Researcher: One arginine catches my eye in this nanobody: it sits in the third binding loop and reaches an acidic spot on the target. The target is 8-oxo-dGTP diphosphatase from Verrucomicrobiales, an enzyme that clears oxidised guanine nucleotides. I'd like to know what that arginine and its neighbours need. Here are the sequences, each numbered straight along its chain rather than by an antibody scheme.

Target: MINVVCAVIQDDDGRVMACQRSEHQSHAGKWEFPGGKVETGEDPRDALRREIREELGCEIEVGDRLPEVKHDYGDVAICLIPFVCRLGEGAEPVPHEHAAVRWLEEGDFPSLDWAEADIPIWRHWIGGQ

Starting nanobody: QVQLVESGGGLVQAGGSLRLSCAASGFTLSSYVTRWYRQAPGKEREWVAAIIRIRGRTYYADSVKGRFTISRDNAKNTVYLQMNSLKPEDTAVYYCNVKVKKNRYEDTDYWGQGTQVTVSA

The predicted pose of the binder on its target:
């Protein structure tokens, strides 16, 4: 089981950031919450800060943990661990690995072609907490 | 064949400066995040600095902020670490790292062989 962290980044207007996989990634064009693998001995919140720096070029404040999602790809299984996040002071996110970034309102979530593992996360988010 | 080669290490007195180089072949460094790590004897490898692909934004560990500068020369396919105001506690083997991510759970780390930096009191 590989531990993967992801960020549900909320802005001051309650919108949530989604990132689109690039042509260089598996399942290109699918939407996901940004994040990555927790390295050996690394704290999950520190891993998430590191991944967001590398993917979006900015700092985040990592808040509450959301319910994890276990997803089986057949040859590998992941535990996807989401955290509620806010952009750090003066943050200007720029997609470095992703094809696009969108800020979503509640009604926007179902309209995107999400990575399968991320669907339970946003359904929980919009389902009222 | 992907290869990273560090150079520029050596012996320097405290307060001095060194510039490390990480030259890459087999891939274009500007397409990836390049990181510097260091490992002192008997200690775990620690992250030092990173330069990300777009705009070349840079990040530093607190222990080196204001003293170290990471930069990239795209024409030479090389990343540098300028180390100023060196302290004996900066003594370590310095490693260049590139992580190639396919997705959030599948990645490959490429490491150089390292270059020794020794800072005498």
């Amino acid at each position: 089981m590989i531990n993967v962290v992801c960020a549900v980044i909320q802005d001051d207007d309650g919108r949530v950031m989604a990132c689109q996989r690039s042509e260089h990634q598996s399942h290109a064009g699918k939407w996901e919450f940004p994040g990555g693998k927790v390295e050996t001995g690394e704290d999950p919140r520190d891993a998430l800060r590191r991944e967001i720096r590398e993917e979006l070029g900015c700092e985040i404040e990592v808040g509450d943990r959301l319910p994890e999602v276990k997803h089986d790809y057949g040859d590998v299984a992941i535990c996807l661990i989401p955290f509620v996040c806010r952009l750090g002071e003066g943050a200007e996110p720029v997609p470095h690995e992703h094809a696009a970034v969108r800020w979503l309102e509640e009604g926007d979530f179902p309209s995107l072609d999400w990575a399968e593992a991320d669907i339970p996360i946003w359904r929980h988010w919009i389902g009222g907490q | 064949q992907v290869q990273l080669v560090e150079s520029g290490g050596g012996l320097v007195q405290a307060g001095g400066s060194l510039r490390l180089s990480c030259a890459a072949s087999g891939f274009t460094l500007s397409s990836y995040v390049t990181r510097w790590y260091r490992q002192a004897p008997g200690k775990e490898r620690e992250w030092v600095a990173a330069i990300i692909r777009i705009r070349g934004r840079t990040y530093y560990a607190d222990s080196v902020k204001g003293r170290f500068t990471i930069s990239r020369d795209n024409a030479k396919n090389t990343v540098y670490l300028q180390m100023n105001s060196l302290k004996p506690e900066d003594t370590a083997v310095y490693y260049c790292n590139v992580k190639v991510k396919k997705n959030r759970y599948e990645d490959t780390d490429y490491w150089g062989q390292g270059t020794q930096v020794t800072v005498s009191a």

Modeller: The residue is the binder's Arg104, in CDR3. In the starting model it forms salt bridges with the target's Glu32 and Asp118, packs around Gly35, Gly36 and Leu80, and lies close to a like charge, Arg21. Beside it, the binder's Tyr105 packs on the target's Tyr73, Val76 and Ile78, while Lys101 pairs with Glu51 and Glu55. The structures and binding outcomes we discuss are all calculated by models; none has been measured, so real binding remains unknown. The starting design is our first reference.

Researcher: Take V33K in CDR1 with K99Y in CDR3. Does this variant reduce the binder's predicted affinity for the target?

Modeller: Yes, predicted affinity seems to decrease, and by a lot. In the reference, Val33 packs on the target's Glu54, and Lys99 forms a salt bridge with Glu39 while sitting near Arg50. Neither new side chain is placed confidently, so its contacts can't be read. Tyrosine cannot replace lysine's charge opposite Glu39, which may contribute. The reference stays as it was.

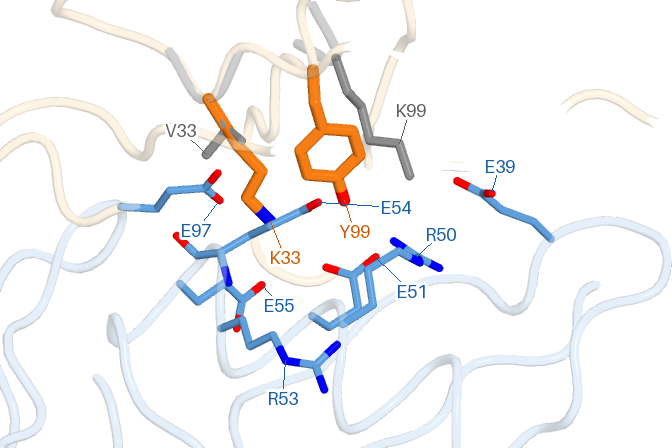
V33K and K99Y laid onto the earlier design's pose, with old side chains gray, new ones orange and target residues, including Glu39, Arg50 and Glu54, blue. Here and below, any dashes link polar atoms that lie close in one sampled model; some don't hold up in repeat predictions, and the text doesn't count them.

Researcher: How would you characterise the impact of K99A plus R104T, both in CDR3, on the modelled bound state?

Modeller: The bound state is predicted to be strongly destabilised. Lys99 offers its charge to the target's Glu39; Arg104 offers its own to Glu32 and Asp118, and also hydrogen-bonds to the backbone of Phe33. The model gives no reliable position for either replacement. Both substitutions remove a positive charge facing acids, a likely reason for the drop, though the two losses can't be separated. The reference is kept.

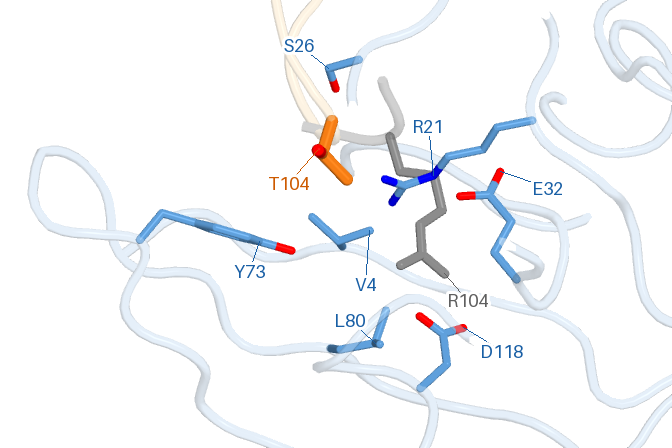
R104T laid onto the earlier design's pose, near the target's Arg21, Glu32, Leu80 and Asp118.

Researcher: Would V33A in CDR1, I52Y in CDR2 and K99R in CDR3 help or hurt the predicted interaction with the target?

Modeller: Hurt, plainly though not drastically. Val33 and Ile52 both pack on the target's Glu54 in the reference, and Lys99 pairs with Glu39. All three new residues lack a dependable placement. Arginine keeps the positive charge at position 99, so charge loss can't explain this result; the altered sizes at 33 and 52 may matter. We return to the same reference.

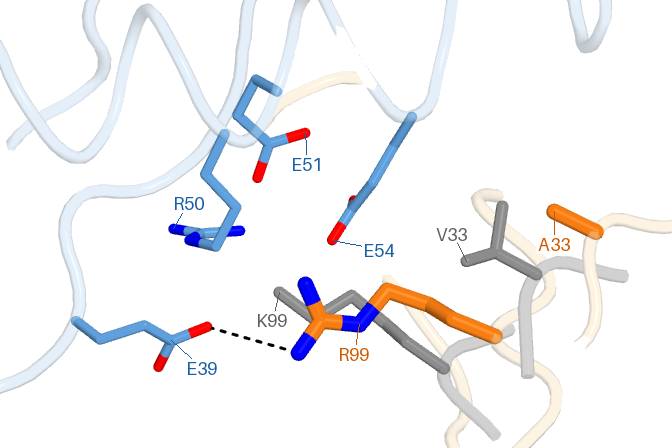
K99R and V33A beside the target's Glu39, Arg50, Glu51 and Glu54.

Researcher: What happens to predicted binding if we go with K101S, K102G and D109S, all in CDR3?

Modeller: It gets much weaker. Lys101 holds the target's Glu51 and Glu55 through salt bridges and hydrogen-bonds to the backbone of Gly35. Lys102 packs on Ser26 and shares a backbone-to-backbone hydrogen bond with it. Asp109 has no steady contact. The variant's positions are too uncertain to interpret, but serine cannot supply Lys101's charge, which plausibly costs binding. This variant is set aside.

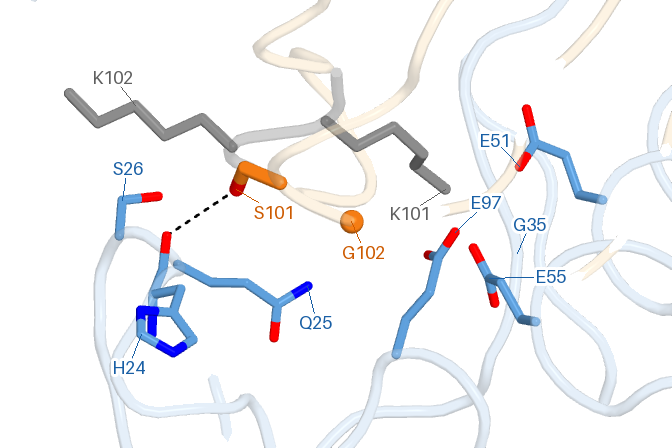
K101S and K102G near the target's Ser26, Gly35, Glu51 and Glu55.

Researcher: Does combining S31E in CDR1, R57Q in CDR2 and N103S in CDR3 make this binder stickier to the target in the predictions?

Modeller: Yes, stickier, by a clear margin. Position 31 has no steady target contact before or after. Arg57 packs on the target's Gly57 and hydrogen-bonds to its backbone; Gln57 keeps only the hydrogen bond. Asn103 hydrogen-bonds to Ser26, whereas Ser103 just grazes it. Elsewhere, the binder's Glu106 gains a hydrogen bond to Ser26, and Tyr59 loses one to the backbone of Gly57. These contacts don't explain the gain. All three substitutions carry forward into the new reference.

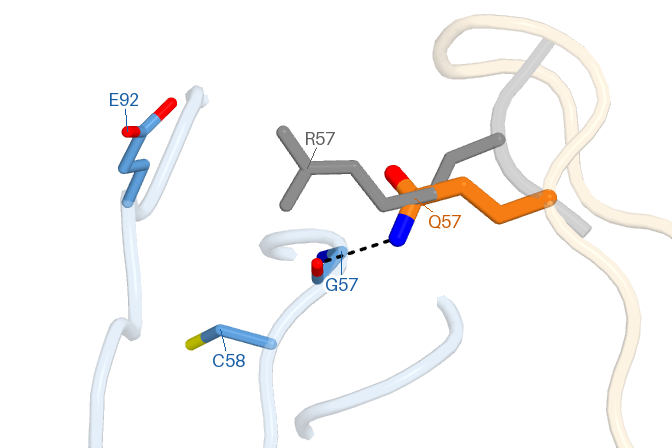
R57Q beside the target's Gly57, Cys58 and Glu92.

Researcher: Next, R55S in CDR2 with Y105K and D107T in CDR3. Does this variant reduce how well the binder is predicted to hold onto the target?

Modeller: Yes, the predicted hold is greatly reduced. Arg55 has only a marginal contact with the target's Val94. Tyr105 packs on Tyr73, Val76 and Ile78, and Asp107 forms a salt bridge with Lys37. None of the replacements settles into a trustworthy pose. Lysine puts a charge where an aromatic ring met a largely nonpolar patch, and threonine cannot pair with Lys37; either could contribute. The reference does not change.

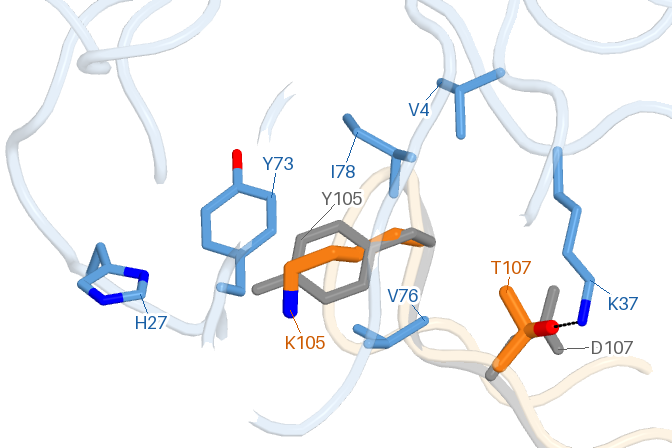
Y105K and D107T near the target's Lys37, Tyr73, Val76 and Ile78.

Researcher: Does I52V with Y59T in CDR2, plus Y105F in CDR3, reduce the binder's predicted affinity for the target?

Modeller: No, predicted affinity seems to increase, and the change is large. The binder shifts its pose. Ile52 packed on the target's Glu54, while Val52 packs on His96. Tyr59 packed on Arg53, while Thr59 packs on Val94 and His96 and hydrogen-bonds to His96. Phe105 keeps the contacts with Tyr73, Val76 and Ile78 and adds Ile2.

Val33 also moves, from Glu54 to His96 and Glu97, and Arg35 gives up its salt bridge with Glu39 but gains a hydrogen bond to the backbone of Glu54. A less polar ring at 105 suits that patch, a plausible part of the gain, but the three substitutions arrive together. All are kept in the new reference.

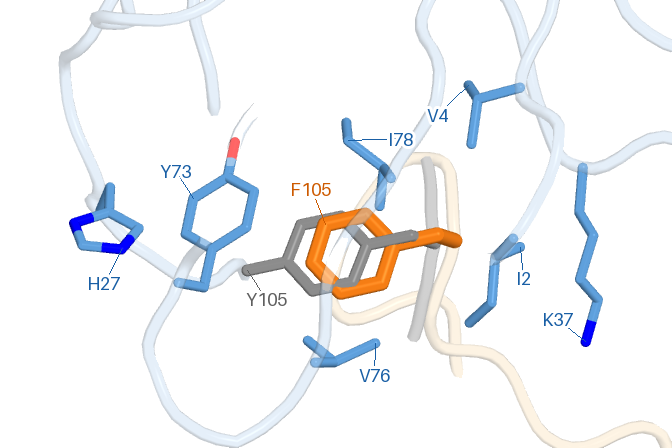
Y105F near the target's Ile2, Tyr73, Val76 and Ile78.

Researcher: How would you characterise the impact of V33H in CDR1 and V52R in CDR2 on the predicted bound state?

Modeller: It is predicted to be strongly destabilised. In the reference, both valines pack on the target's His96, and Val33 also touches Glu97. The new histidine and arginine have no confident location. Two small nonpolar side chains become larger, polar ones, which may suit this contact poorly. Both valines stay in the reference.

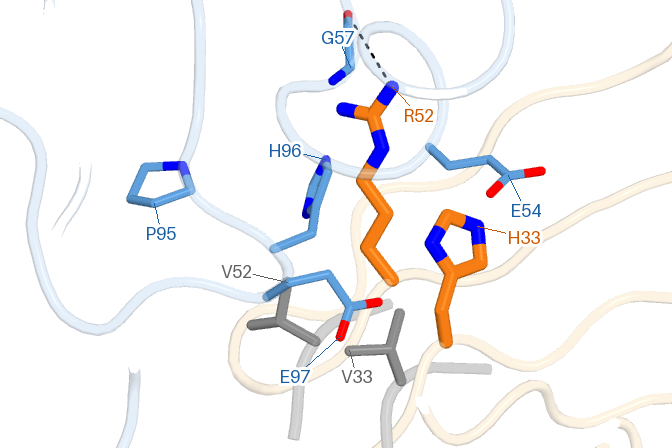
V52R and V33H near the target's Glu54, His96 and Glu97.

Researcher: Would V52L in CDR2, with K99L and D107V in CDR3, help or hurt the predicted interaction with the target?

Modeller: Hurt, severely. The pose shifts again: Leu52 still packs on the target's His96 and adds Glu54, but Val33 loses both His96 and Glu97. Lys99 only skims Glu54, Glu55 and Glu97 in the reference, and Leu99 retains just a light touch on Glu54. Asp107's slight contact with Lys37 disappears. Leucine's greater size at 52 may favour the other pose, though the companions could be responsible. The reference remains in place.

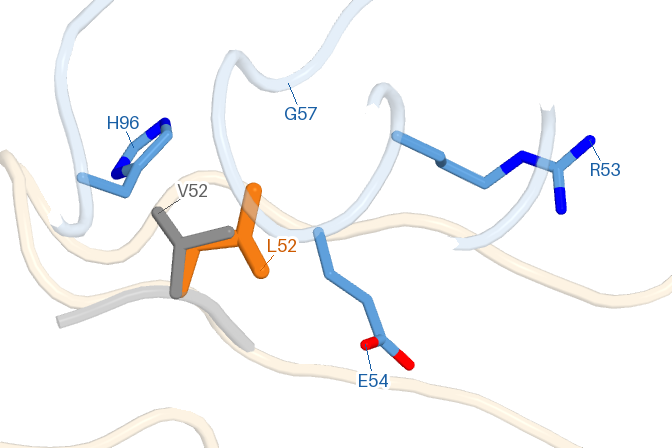
V52L, with the old binder laid onto the new pose, near the target's Arg53, Glu54 and His96.

Researcher: What happens to predicted binding if we go with V33S in CDR1, Q57I in CDR2 and K99R in CDR3?

Modeller: Binding gets far weaker. Val33's packing on the target's His96 and Glu97 gives way to Ser33 on Glu54. Position 57 moves from Val94 to Gly57. Arg99 gains a salt bridge with Glu39 but comes close to Arg50. Arg35 exchanges its salt bridges with Glu55 and Glu97 for one with Glu54. The pose has shifted, and an added salt bridge evidently doesn't rescue the prediction; serine's polarity at 33 may be one factor. Nothing here is adopted.

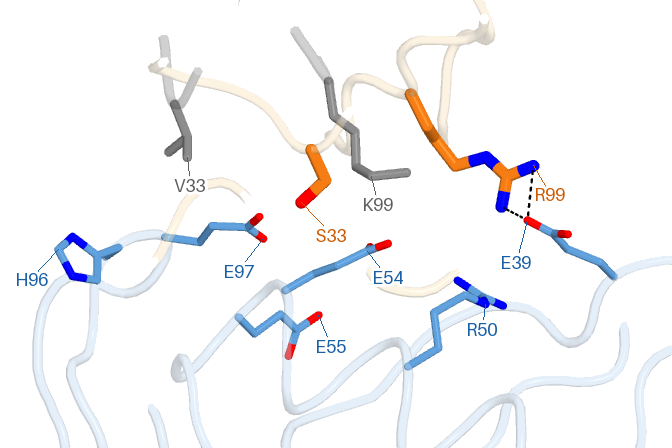
K99R and V33S near the target's Glu39, Arg50, Glu54 and His96.

Researcher: Does A50G in CDR2, with R104Q and F105W in CDR3, make this binder stickier to the target in the predictions?

Modeller: No, much less sticky. Ala50 packs on the target's His96, Arg104 pairs with Glu32 and Asp118, and Phe105 packs on Ile2, Tyr73, Val76 and Ile78. Their replacements can't be located with confidence. Glutamine is polar but uncharged, so losing Arg104's charge is a reasonable suspect; the effects at 50 and 105 aren't isolated. The reference carries on unchanged.

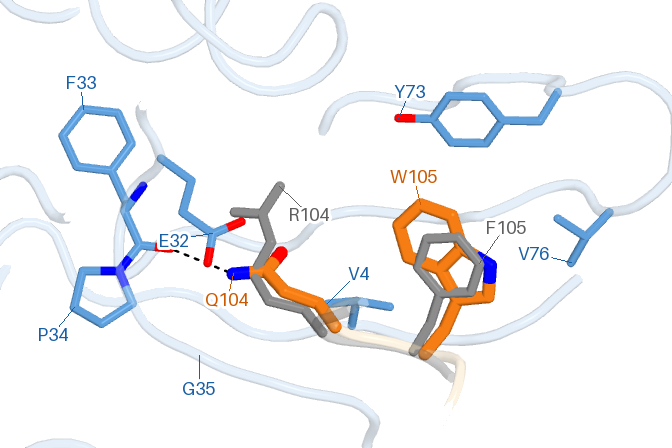
R104Q and F105W near the target's Glu32, Gly35, Tyr73 and Val76.

Researcher: Now Q57R and T59Y in CDR2 with S103N in CDR3, which restore three starting residues. Does this variant reduce how well the binder is predicted to hold onto the target?

Modeller: Yes, the predicted hold is greatly reduced. Arg57 returns to the target's Gly57, Tyr59 to Arg53, and Asn103 regains its hydrogen bond to Ser26. In exchange, Thr59's contacts with Val94 and His96 go, and Val33 leaves His96 and Glu97 for Glu54. The pose moves even though Val52 and Phe105 remain. Tyrosine's bulk at 59 may disfavour the His96 arrangement, but the trio can't be untangled. The reference keeps Gln57, Thr59 and Ser103.

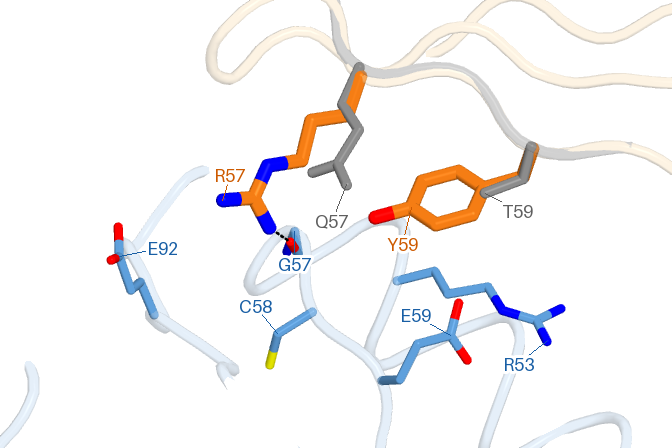
T59Y and Q57R, with the old binder laid onto the new pose, near the target's Arg53, Gly57 and Glu59.

Researcher: Does R35K in CDR1, with K102S and F105L in CDR3, reduce the binder's predicted affinity for the target?

Modeller: Yes, predicted affinity seems to fall sharply. Arg35 forms salt bridges with the target's Glu55 and Glu97 and hydrogen-bonds to the backbone of Glu54. Lys102 reaches Ser26 through its own backbone. Phe105 fills the patch around Ile2, Tyr73, Val76 and Ile78. The new side chains have no readable contacts. Leucine is nonpolar but lacks an aromatic ring, a possible weakness, while lysine at 35 preserves charge. The reference is retained.

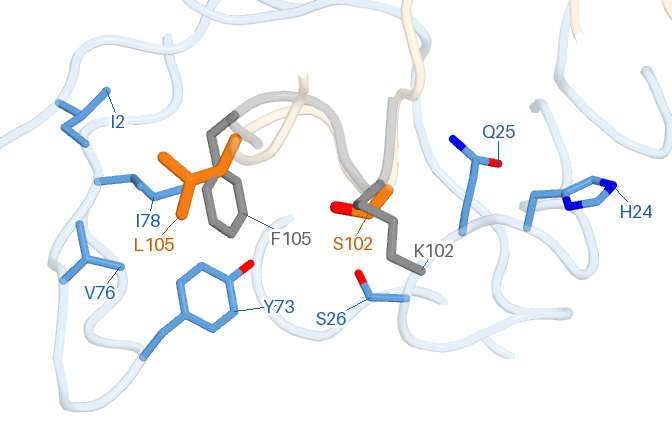
F105L and K102S near the target's Ser26, Tyr73, Val76 and Ile78.

Researcher: How would you characterise the impact of R35Y in CDR1, with R104Y and D107P in CDR3, on the predicted bound state?

Modeller: It is predicted to be strongly destabilised. Tyr35 keeps the hydrogen bond to the backbone of the target's Glu54 and adds one to Glu97, but the salt bridges are gone. Tyr104 packs only on Val4, abandoning Glu32 and Asp118. Pro107 has no steady contact. Lys101 also loses Glu51 and the backbone of Gly35. Lost charge pairing, especially around 104, offers a plausible reason. The reference holds.

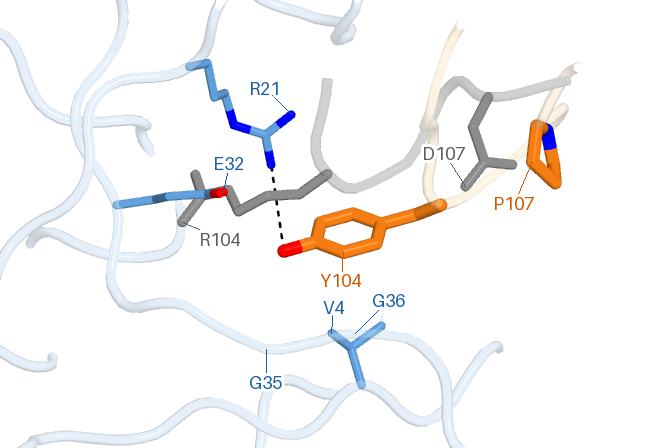
R104Y and D107P, with the old binder laid onto the new pose, near the target's Val4, Arg21, Glu32 and Gly35.

Researcher: Would A50F in CDR2, with K99L and R104S in CDR3, help or hurt the predicted interaction with the target?

Modeller: Hurt, and heavily. Ala50 packs on the target's His96, Lys99 makes only light contact with nearby glutamates, and Arg104 spans Glu32, Asp118 and the backbone of Phe33. The model can't place the substitutes convincingly. Serine is short and uncharged, so it cannot replace Arg104's salt bridges, a likely contributor. Phenylalanine's effect at 50 stays unresolved. The reference is untouched.

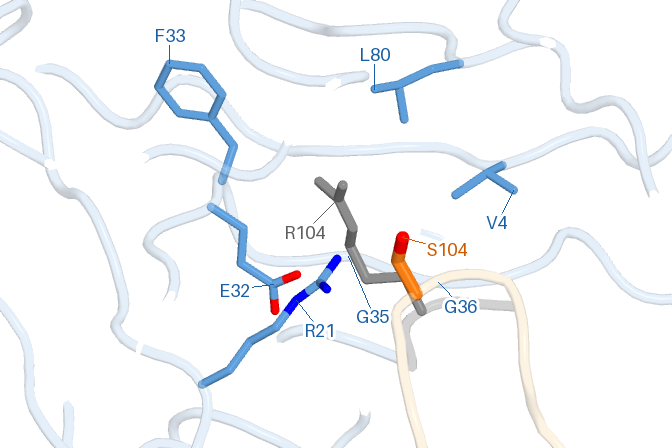
R104S near the target's Arg21, Glu32, Phe33 and Gly35.

Researcher: What happens to predicted binding if we go with I54V in CDR2 and K101R in CDR3?

Modeller: It improves, by a clear margin. Position 54 has no steady target contact with either residue. Arg101 preserves everything Lys101 did: salt bridges with the target's Glu51 and Glu55, packing on Glu55, and a hydrogen bond to the backbone of Gly35. Elsewhere, Val33 and Arg35 lose their contacts with Glu97. The positive charge at 101 is conserved, but the listed contacts don't explain why the prediction rises. Val54 and Arg101 both enter the new reference.

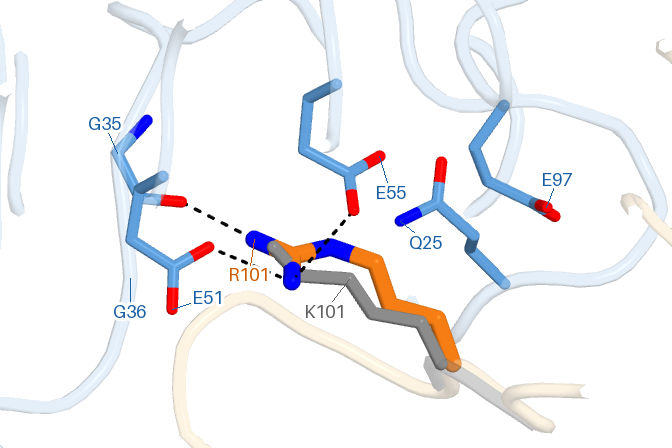
K101R near the target's Gly35, Glu51 and Glu55.

Researcher: Does R53Q in CDR2, with K102R and F105Y in CDR3, make this binder stickier to the target in the predictions?

Modeller: No, far less sticky. Arg53 hydrogen-bonds to the target's His24 and forms a salt bridge with Glu97; Gln53 merely brushes His96. Arg102 keeps the backbone links to Ser26 and adds a hydrogen bond to the backbone of His24. Tyr105 retains most of the patch but loses Val4. Removing Arg53's charge and adding a hydroxyl at 105 are both plausible costs, not separable here. The reference stands.

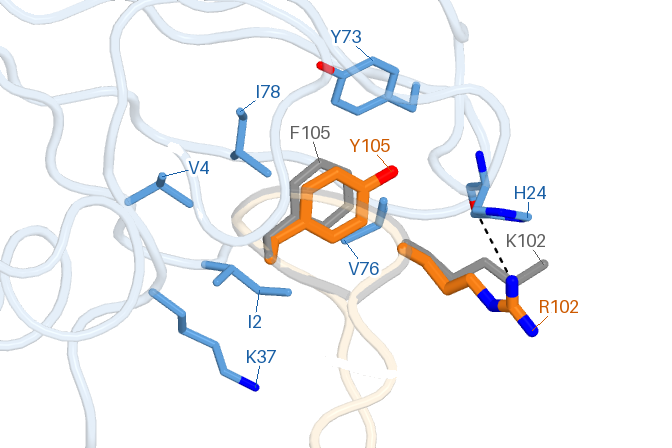
F105Y and K102R near the target's Val4, His24, Tyr73 and Val76.

Researcher: Consider T59Y in CDR2 with R104E and F105L in CDR3. Does this variant reduce how well the binder is predicted to hold onto the target?

Modeller: Yes, the predicted hold is greatly reduced. Thr59 contacts the target's Val94 and His96, Arg104 pairs with Glu32 and Asp118, and Phe105 packs on the nonpolar patch. No replacement has a reliable pose. Glutamate reverses the charge at 104, and like charges facing each other would be expected to repel. The other two substitutions may add to the loss. The reference is again retained.

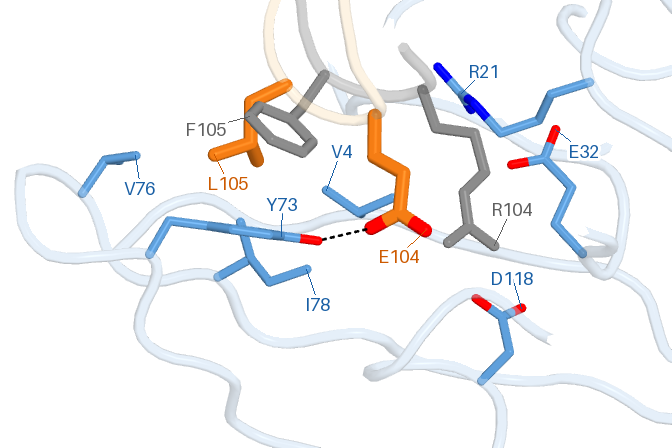
R104E and F105L near the target's Arg21, Glu32, Tyr73 and Asp118.

Researcher: Which design is the overall best, and what does this target want from a binder?

Modeller: It is the last reference, carrying S31E, I52V, I54V, R57Q, Y59T, K101R, N103S and Y105F. It is predicted to be far better than the starting design, with a confidently modelled interface.

Final nanobody: QVQLVESGGGLVQAGGSLRLSCAASGFTLSEYVTRWYRQAPGKEREWVAAIVRVRGQTTYADSVKGRFTISRDNAKNTVYLQMNSLKPEDTAVYYCNVKVRKSRFEDTDYWGQGTQVTVSA

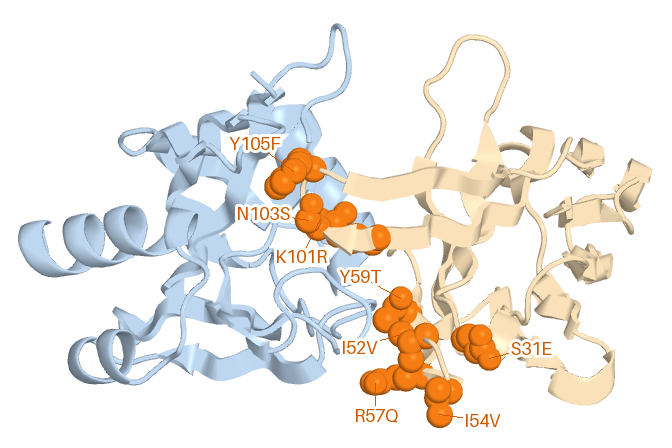
The whole final complex, with the target pale blue, the binder pale orange and the side chains that differ from the start shown as orange spheres.

Modeller: The predictions favour positive charge facing the target's acids. Arg104 is the clearest case: threonine, glutamine, tyrosine, serine and glutamate all accompany large losses. Keep arginine there, opposite Glu32 and Asp118. At 101, a positive side chain suits Glu51 and Glu55, with arginine in the best design. Arg35 and Arg53 also look worth keeping, on thinner evidence.

At 105, favour phenylalanine against Ile2, Val4, Tyr73, Val76 and Ile78. Lysine, leucine, tryptophan and a return to tyrosine all appear in losing variants, so being nonpolar or aromatic alone may not suffice.

Around His96, the predictions favour small side chains: Val33, Ala50, Val52 and Thr59. Avoid bulk or added charge there, while remembering that every test included companions. Gln57 and Ser103 belong to the favoured combination, though their individual value is unknown. Leave Lys99, Lys102 and Asp107 alone for now: no replacement tried there was favoured, even when charge was kept at 99 or 102. Above all, don't judge a variant by one gained salt bridge or hydrogen bond; several losing variants gained such contacts while the wider arrangement was predicted to suffer.